Substitutions in a nanobody against a Streptomyces condensation domain-containing protein

A phenylalanine on a helix offered the only purely hydrocarbon ring at this site, among aliphatic side chains, a few charged and polar ones, and a loop running into a strand. The target was a condensation domain-containing protein from Streptomyces, possibly just one domain of it, and the binder was a 120-residue nanobody. All the structures and changes in binding here came from computation, not measurement.

Target sequence: MPETTQQKSHFAIVTAQTMTPSGPVLSTWTTGLTLPSTYTREQAFQAVMGEFVRTHPIMADHVILLFDLQRNEV

Starting nanobody: QVQLQESGGGLVQAGGSLRLSCAASGSTSSILLMGWYRQAPGKQRELVAAINPEGNPTYANSVKGRFTISRDNAANTVYLQMNSLKPEDTAVYYCNVIQIDSLYRLHSYWGQGTQVTVSS

A model of the two together, with the target as the first chain:
Amino acid sequence: MPETTQQKSHFAIVTAQTMTPSGPVLSTWTTGLTLPSTYTREQAFQAVMGEFVRTHPIMADHVILLFDLQRNEV
Amino acid sequence: QVQLQESGGGLVQAGGSLRLSCAASGSTSSILLMGWYRQAPGKQRELVAAINPEGNPTYANSVKGRFTISRDNAANTVYLQMNSLKPEDTAVYYCNVIQIDSLYRLHSYWGQGTQVTVSS
């Protein structure tokens, strides 16, 4: 898989909780993202959360318990 | 609370165009995503297009190249320009807004839906 032309600049982790008839359920999602260097922290937050809700529509009733966004480096 | 006002649906011949509009009002801060879903009878509601506050769009594969989503940030309004319409685009189209509140709870708001019918 030749993915070398588009490097993911950031890696995001989101943990959220929803209530079901059987009680609370926690879920964690992760993704790599490429974010413009001109984004503020607030713009980055909105972009990352927008991508998660777009790709995981079940999140739309969740409470966010953890939001972690780091550069994709060690 | 966010209130959504949809407009622009209707009947159109195949190959034609329609433009949907959805204006958001109320507590519109911290909107994470504005977009459009559609549902045909007997099918699940599916994403058509979505756009973030910075104007970066996402499209379902079935509509790429034919539909264009855009937004007017000052008016909190999202638009869907639908070109080259096909009978399979026939569905009820729903405006959707995802917001996060100050307690970090996500809220999904839906419009009442507008019918789009594409005749052959």

Numbering runs sequentially along each chain and follows no antibody scheme. Each trial altered the baseline, meaning the best design up to that point. In the starting model, binder Leu32 and Leu33 in CDR1 lay against the target helix, and Glu54 in CDR2 touched target Tyr39. In CDR3, Ile98 and Ile100 also met the helix, while residues 104 to 106 ran alongside target His62, Val63 and Ile64.

In the first trial, Arg105Tyr was predicted to impair engagement with the target severely. Binder Arg105 had rested against target Val63, between two CDR3 residues that made backbone hydrogen bonds to the target. With tyrosine, the complex could not be modelled with confidence. An aromatic ring is ordinarily a reasonable partner for valine, so that one contact did not explain so large a drop.

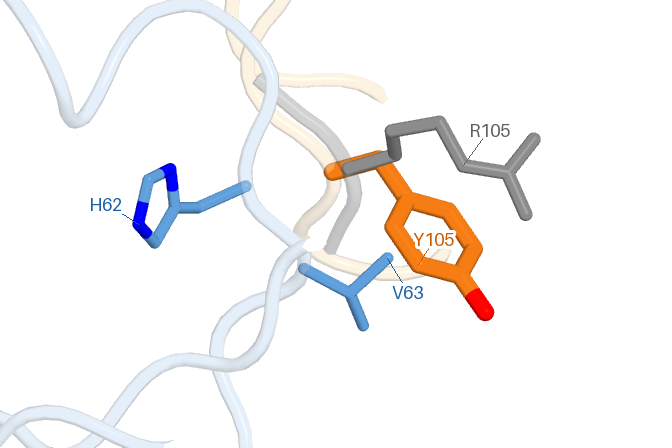
Arg105Tyr laid onto the baseline pose near target His62 and Val63, with the old side chain gray, the new one orange and target residues blue. The close-ups each come from a single predicted structure, whose polar contacts are dashed; a bond that most other predictions lack is treated as absent in the text.

Bearing Pro53Gly+Leu106Asn, the binder was expected to bind much less strongly, and no dependable pose emerged. Binder Pro53 in CDR2 had only grazed target Gln46. Leu106 had nestled among target Val53, Met59, Ala60 and His62, and its backbone had bonded to that of His62. A polar amide is a poor match for such greasy surroundings, but glycine could also have loosened CDR2, so the blame could not be assigned.

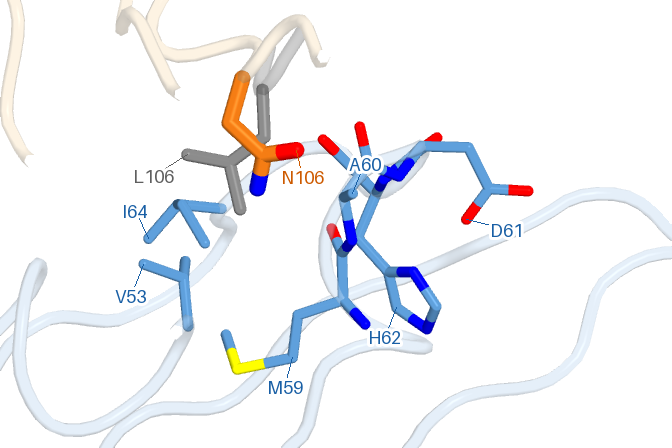
Leu106Asn superimposed on the baseline pose, with target Val53, Met59, Ala60, Asp61, His62 and Ile64.

Relative to the baseline, Pro53Ile+Arg105Ile seemed in the prediction to disfavor complex formation heavily. The binder's light touch on target Gln46 and its packing on Val63 gave way to an uncertain placement. Isoleucine branches close to the backbone, which may have been awkward in either loop, though this trial could not show which.

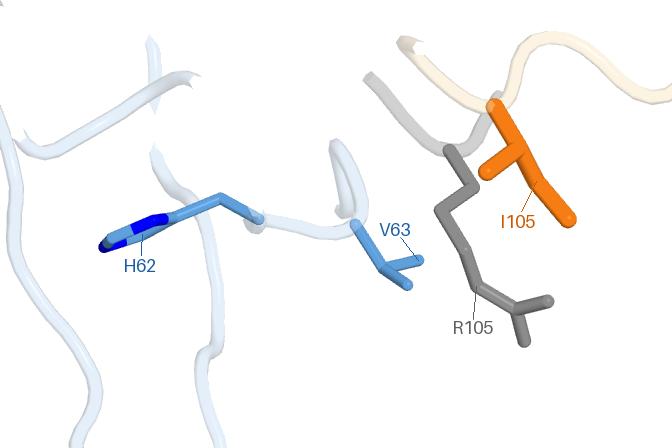
Arg105Ile overlaid on the baseline pose beside target His62 and Val63.

The Leu32Pro+Glu54Asp variant was computed to be far less able to bind, with no reliable arrangement of the two chains. Binder Leu32 had covered Gln46 and Met49 on the target helix, and Glu54 had reached target Tyr39. Proline restricts the backbone and has less reach than leucine, while aspartate is one carbon shorter than glutamate. Either substitution might have pulled a contact out of range.

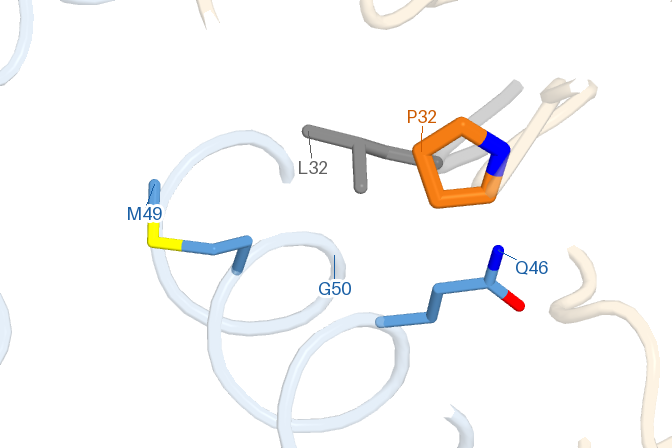
Leu32Pro placed on the baseline pose next to target Gln46, Met49 and Gly50.

Ile98Phe likely made the nanobody a much looser binder, going by the model. Binder Ile98 had sat against target Val53, which Leu33 and Leu106 also touched, and the phenylalanine variant found no convincing pose. With three binder side chains gathered around one small valine, there was plausibly no room for a rigid ring.

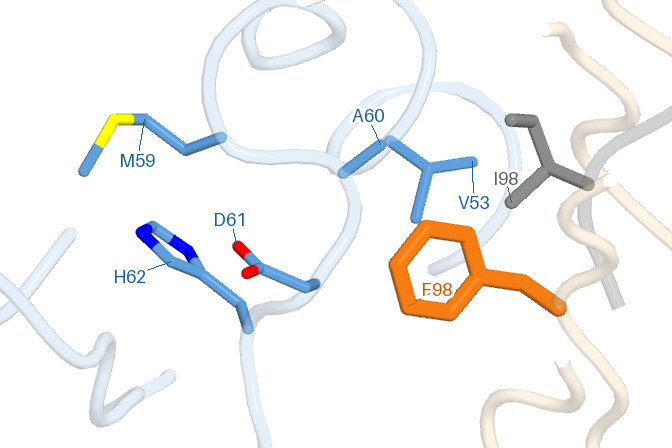
Ile98Phe with target Val53, Met59, Ala60, Asp61 and His62.

When the binder took on Leu33Asn+Leu106Val, its predicted engagement was badly impaired and its position became uncertain. Binder Leu33 had lain across target Val53 and Arg54, and asparagine made that spot polar. Valine kept position 106 hydrophobic but shortened its reach toward target Val53, Met59 and Ala60. Both substitutions probably thinned the same hydrophobic cluster, though their shares could not be separated.

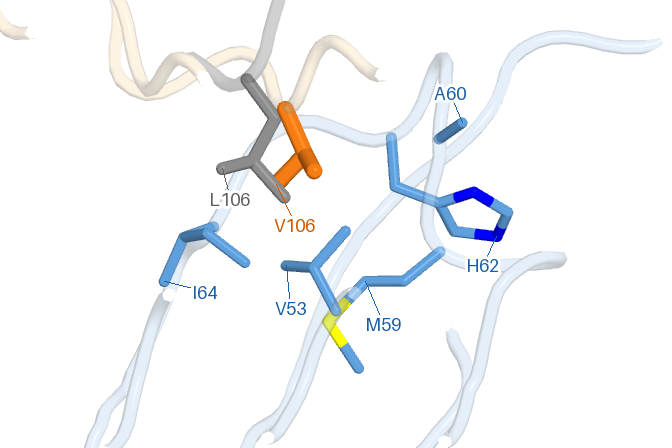
Leu106Val with target Val53, Met59, Ala60, His62 and Ile64.

With Leu33Thr, the binder was predicted to bind less strongly. The threonine formed a hydrogen bond to the backbone of target Gly50, but the leucine's packing against Val53 and Arg54 was gone. Apparently the new bond did not repay that loss. A hydroxyl must give up water to bond at an interface, so its net gain is often smaller than that from burying a leucine.

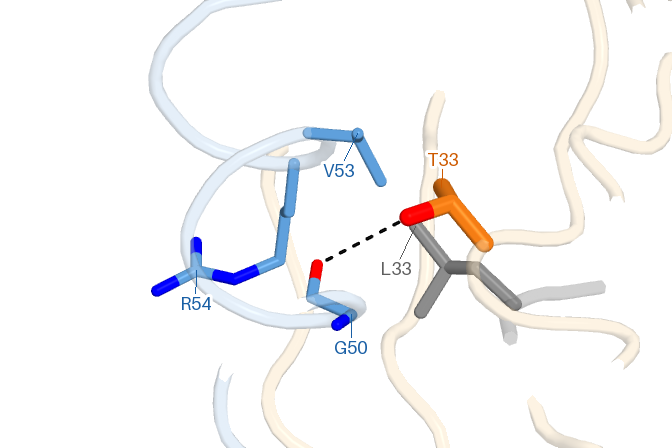
Leu33Thr beside target Gly50, Val53 and Arg54.

Arg105Ile on its own appeared to disfavor the modelled complex strongly. Where the binder's arginine had contacted target Val63, isoleucine left no trustworthy pose. This substitution was therefore damaging even without the accompanying Pro53Ile tried earlier. The contacts did not reveal why, but a hydrophobic neighbor on the target was evidently not reason enough to make this position hydrophobic.

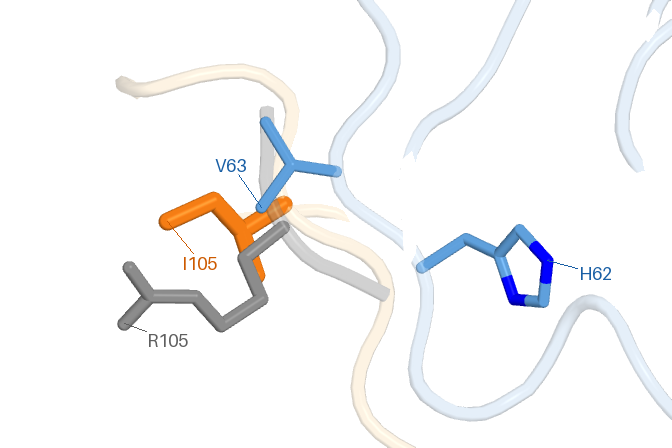
Arg105Ile set onto the baseline pose, with target His62 and Val63.

The Ile98Trp variant was thought, from the computation, to leave the binder much less able to bind. The isoleucine's contact with target Val53 was again replaced by a complex that could not be placed with any certainty. Tryptophan is larger than phenylalanine, so the result fitted the idea of limited space.

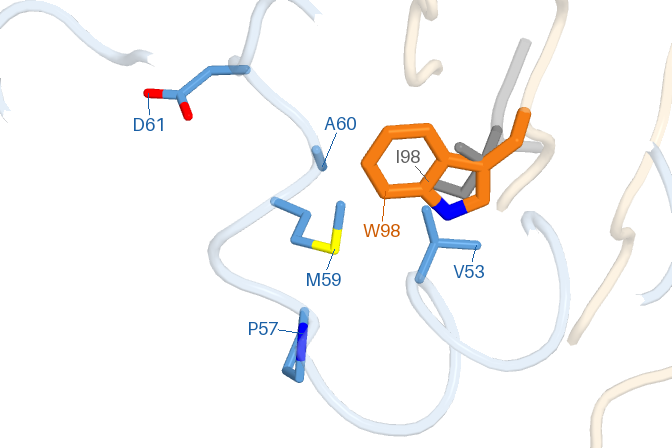
Ile98Trp laid over the baseline pose, with target Val53, Pro57, Met59, Ala60 and Asp61.

Ile98Leu was modelled as making the nanobody a looser binder, though by less than the aromatics had. The leucine still touched target Val53 and added Ala60, while binder Leu106 lost its own contact with Val53. Leucine and isoleucine have the same volume and differ in where they branch. Shape therefore seemed to matter here as well as size, perhaps through how neighboring binder side chains fitted together.

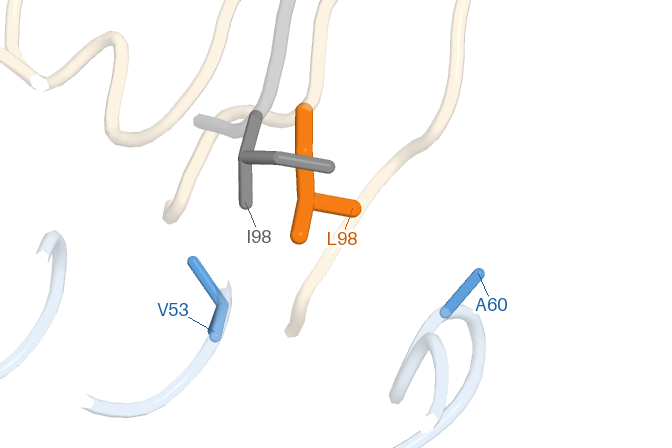
Ile98Leu with target Val53 and Ala60.

On taking Tyr104Arg, the binder was expected to engage the target far more poorly, and no firm pose was found. Binder Tyr104 had leaned on target Ile64 and shared a backbone hydrogen bond with it. Arginine could in principle make the same bond, which suggested that the side chain mattered. The ring may have covered hydrophobic surface and steadied the backbone in a way a flexible, charged chain could not.

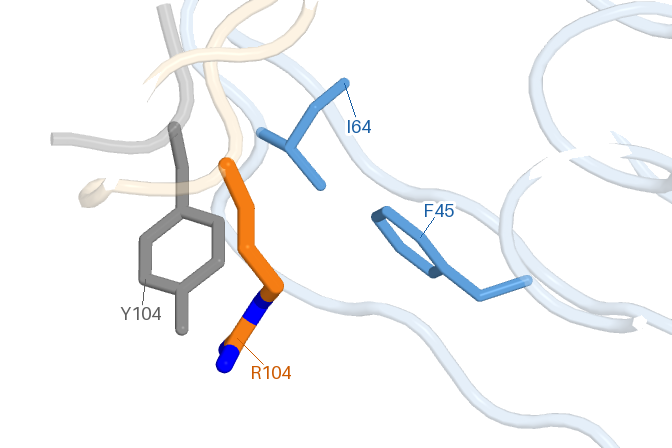
Tyr104Arg superimposed on the baseline pose near target Phe45 and Ile64.

Carrying Pro57Thr, the binder was predicted to bind more strongly. Binder Pro57 in CDR2 had made no consistent contact with the target, whereas Thr57 formed a hydrogen bond to target Arg54 through its backbone. Removing a proline ring frees the main chain and restores its amide hydrogen, which may have let the loop settle against the helix. The benefit thus need not have come from threonine's hydroxyl. This variant became the baseline.

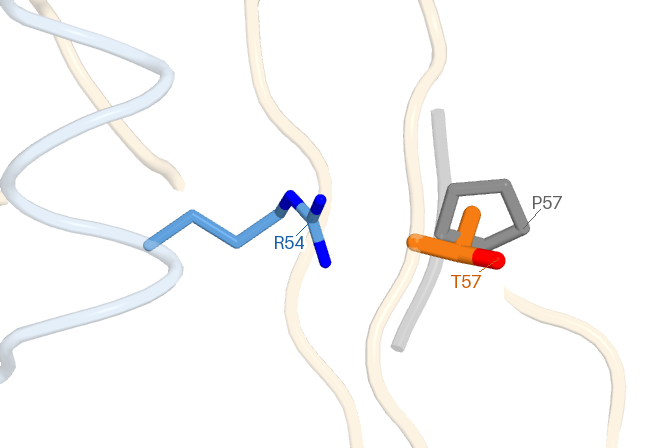
Pro57Thr near target Arg54, with the previous binder laid onto the new pose.

Against that baseline, Glu54Leu+Leu103Ser seemed to favor complex formation in the model. Binder Glu54 had by then been hydrogen bonding to target Tyr39 and packing against both it and Ala47, and the leucine kept only Ala47. Binder position 103 brushed target Val63 before and after. Elsewhere, binder Asn52 gained a hydrogen bond to the backbone of target Gly50, and Leu106 reached target Ile64. Leucine is a natural partner for an alanine methyl group, and serine suits a largely uncovered position, but neither was tested alone. Both were carried forward with Pro57Thr.

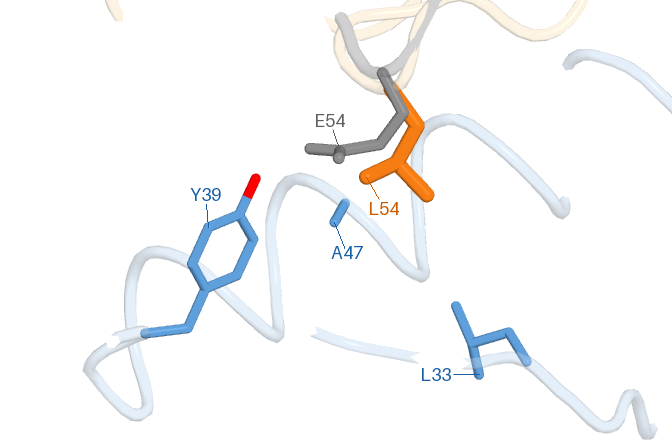
Glu54Leu with the target's Leu33, Tyr39 and Ala47.

The Leu54Met+Ile100Trp variant was computed to be far less able to bind than this updated baseline. Binder Met54 left target Ala47 and merely skimmed Tyr39. Trp100 kept the isoleucine's contact with target Phe45, added Met49 and Ile64, and hydrogen bonded to Gln46, while binder Ile98 picked up target Val53 and Ile58. However, binder Tyr104 lost both its packing on Phe45 and its backbone bond to Ile64, and Leu32 lost Gln46. Binder Asp101 also came close to the like charge of target Asp61. The large ring may have won its contacts by displacing its neighbors, although the methionine could have contributed to the drop.

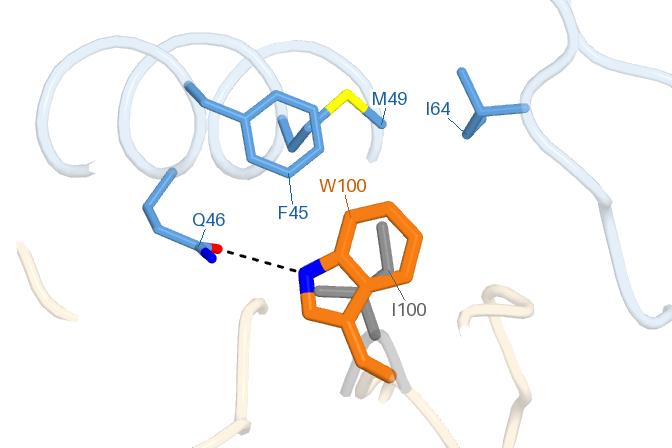
Ile100Trp with target Phe45, Gln46, Met49 and Ile64.

Tyr104Trp+Arg105Tyr likely gave a looser binder than the baseline, according to the prediction. Binder Trp104 retained the tyrosine's contact with target Phe45 and its backbone bond to Ile64, and also packed against Ile64, Leu66 and Phe67. Tyr105 lay on target Val63 as the arginine had, and binder Ile98 and Leu106 both gained target Val53. These added contacts did not account for the decline. Arg105Tyr had been harmful alone and was a reasonable suspect, although here it allowed a defined pose, and the effect of Trp104 by itself remained unknown.

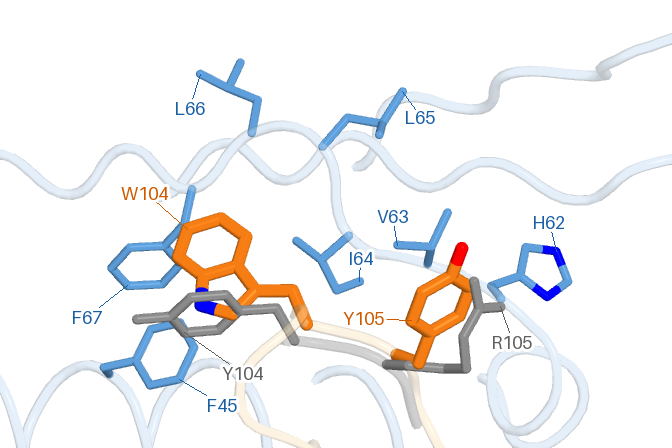
Tyr104Trp+Arg105Tyr with target Phe45 and the stretch from His62 to Phe67.

When the binder took on Pro53Arg+Thr58Asn, its modelled engagement was greatly impaired. Binder Pro53 had barely reached target Gly50, and the arginine lay against Gln46. Asn58 preserved the threonine's hydrogen bond to target Arg54 and added packing there. Binder Ile98 and Leu106 gained target Val53, while Leu106 lost Ile64. Little in these contacts explained the size of the loss. Pro53 may have helped to shape CDR2, since every variant lacking it fared badly, but each also carried another substitution.

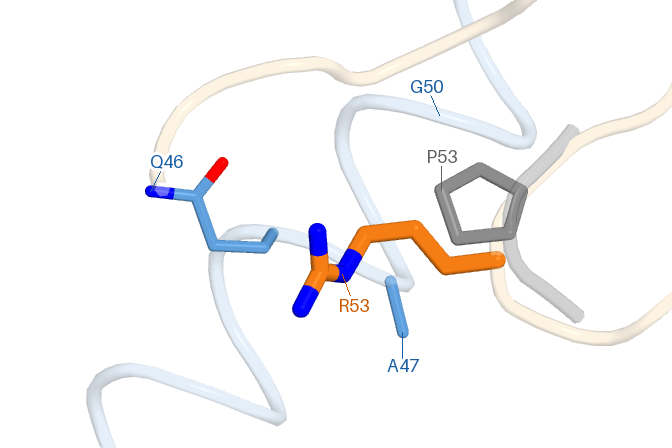
Pro53Arg beside target Gln46, Ala47 and Gly50.

The best design overall was the starting nanobody with Glu54Leu+Pro57Thr+Leu103Ser. It was predicted to bind far better than the start, with moderate confidence in the modelled interface.

Final nanobody: QVQLQESGGGLVQAGGSLRLSCAASGSTSSILLMGWYRQAPGKQRELVAAINPLGNTTYANSVKGRFTISRDNAANTVYLQMNSLKPEDTAVYYCNVIQIDSSYRLHSYWGQGTQVTVSS

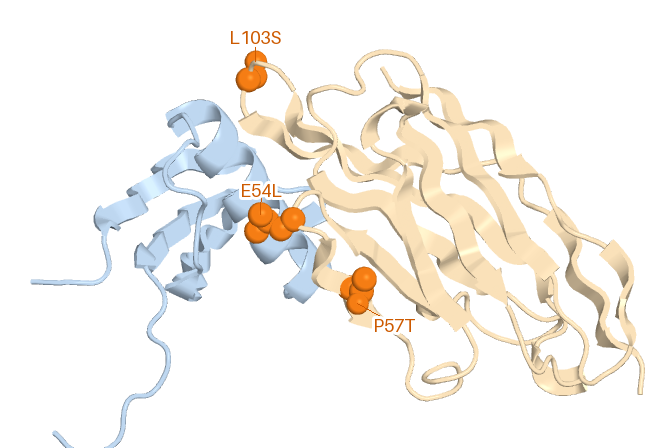
The whole final complex, with the target pale blue, the binder pale orange and the side chains that differ from the start as orange spheres.

For this target, the predictions favored a snug aliphatic core. Binder Leu32 and Leu33 covered the helix around target Met49 and Val53, Ile98 met Ala60, Ile100 met Phe45, and Leu106 lay against Met59, Ala60 and Ile64. Beside that core, they favored backbone pairing from binder 104 and 106 to target Ile64 and His62, with tyrosine at 104 against Phe45 and arginine retained at 105.

In CDR2 they favored a polar edge, with binder Asn52 bonding to target Gly50 and Glu51, Asn56 to Glu51, and the Thr57 backbone and Thr58 to Arg54. Leucine at binder 54, against target Ala47, was favored together with serine at 103. The substitutions to avoid on this evidence were aromatics or leucine at 98, threonine at 33, arginine at 104, and tyrosine or isoleucine at 105. Replacing Pro53, Leu32 or Leu106, or enlarging Ile100, also looked risky, though these were only tried in pairs. Extra contacts were no guarantee of better predicted binding, least of all when the backbone pairing was disturbed.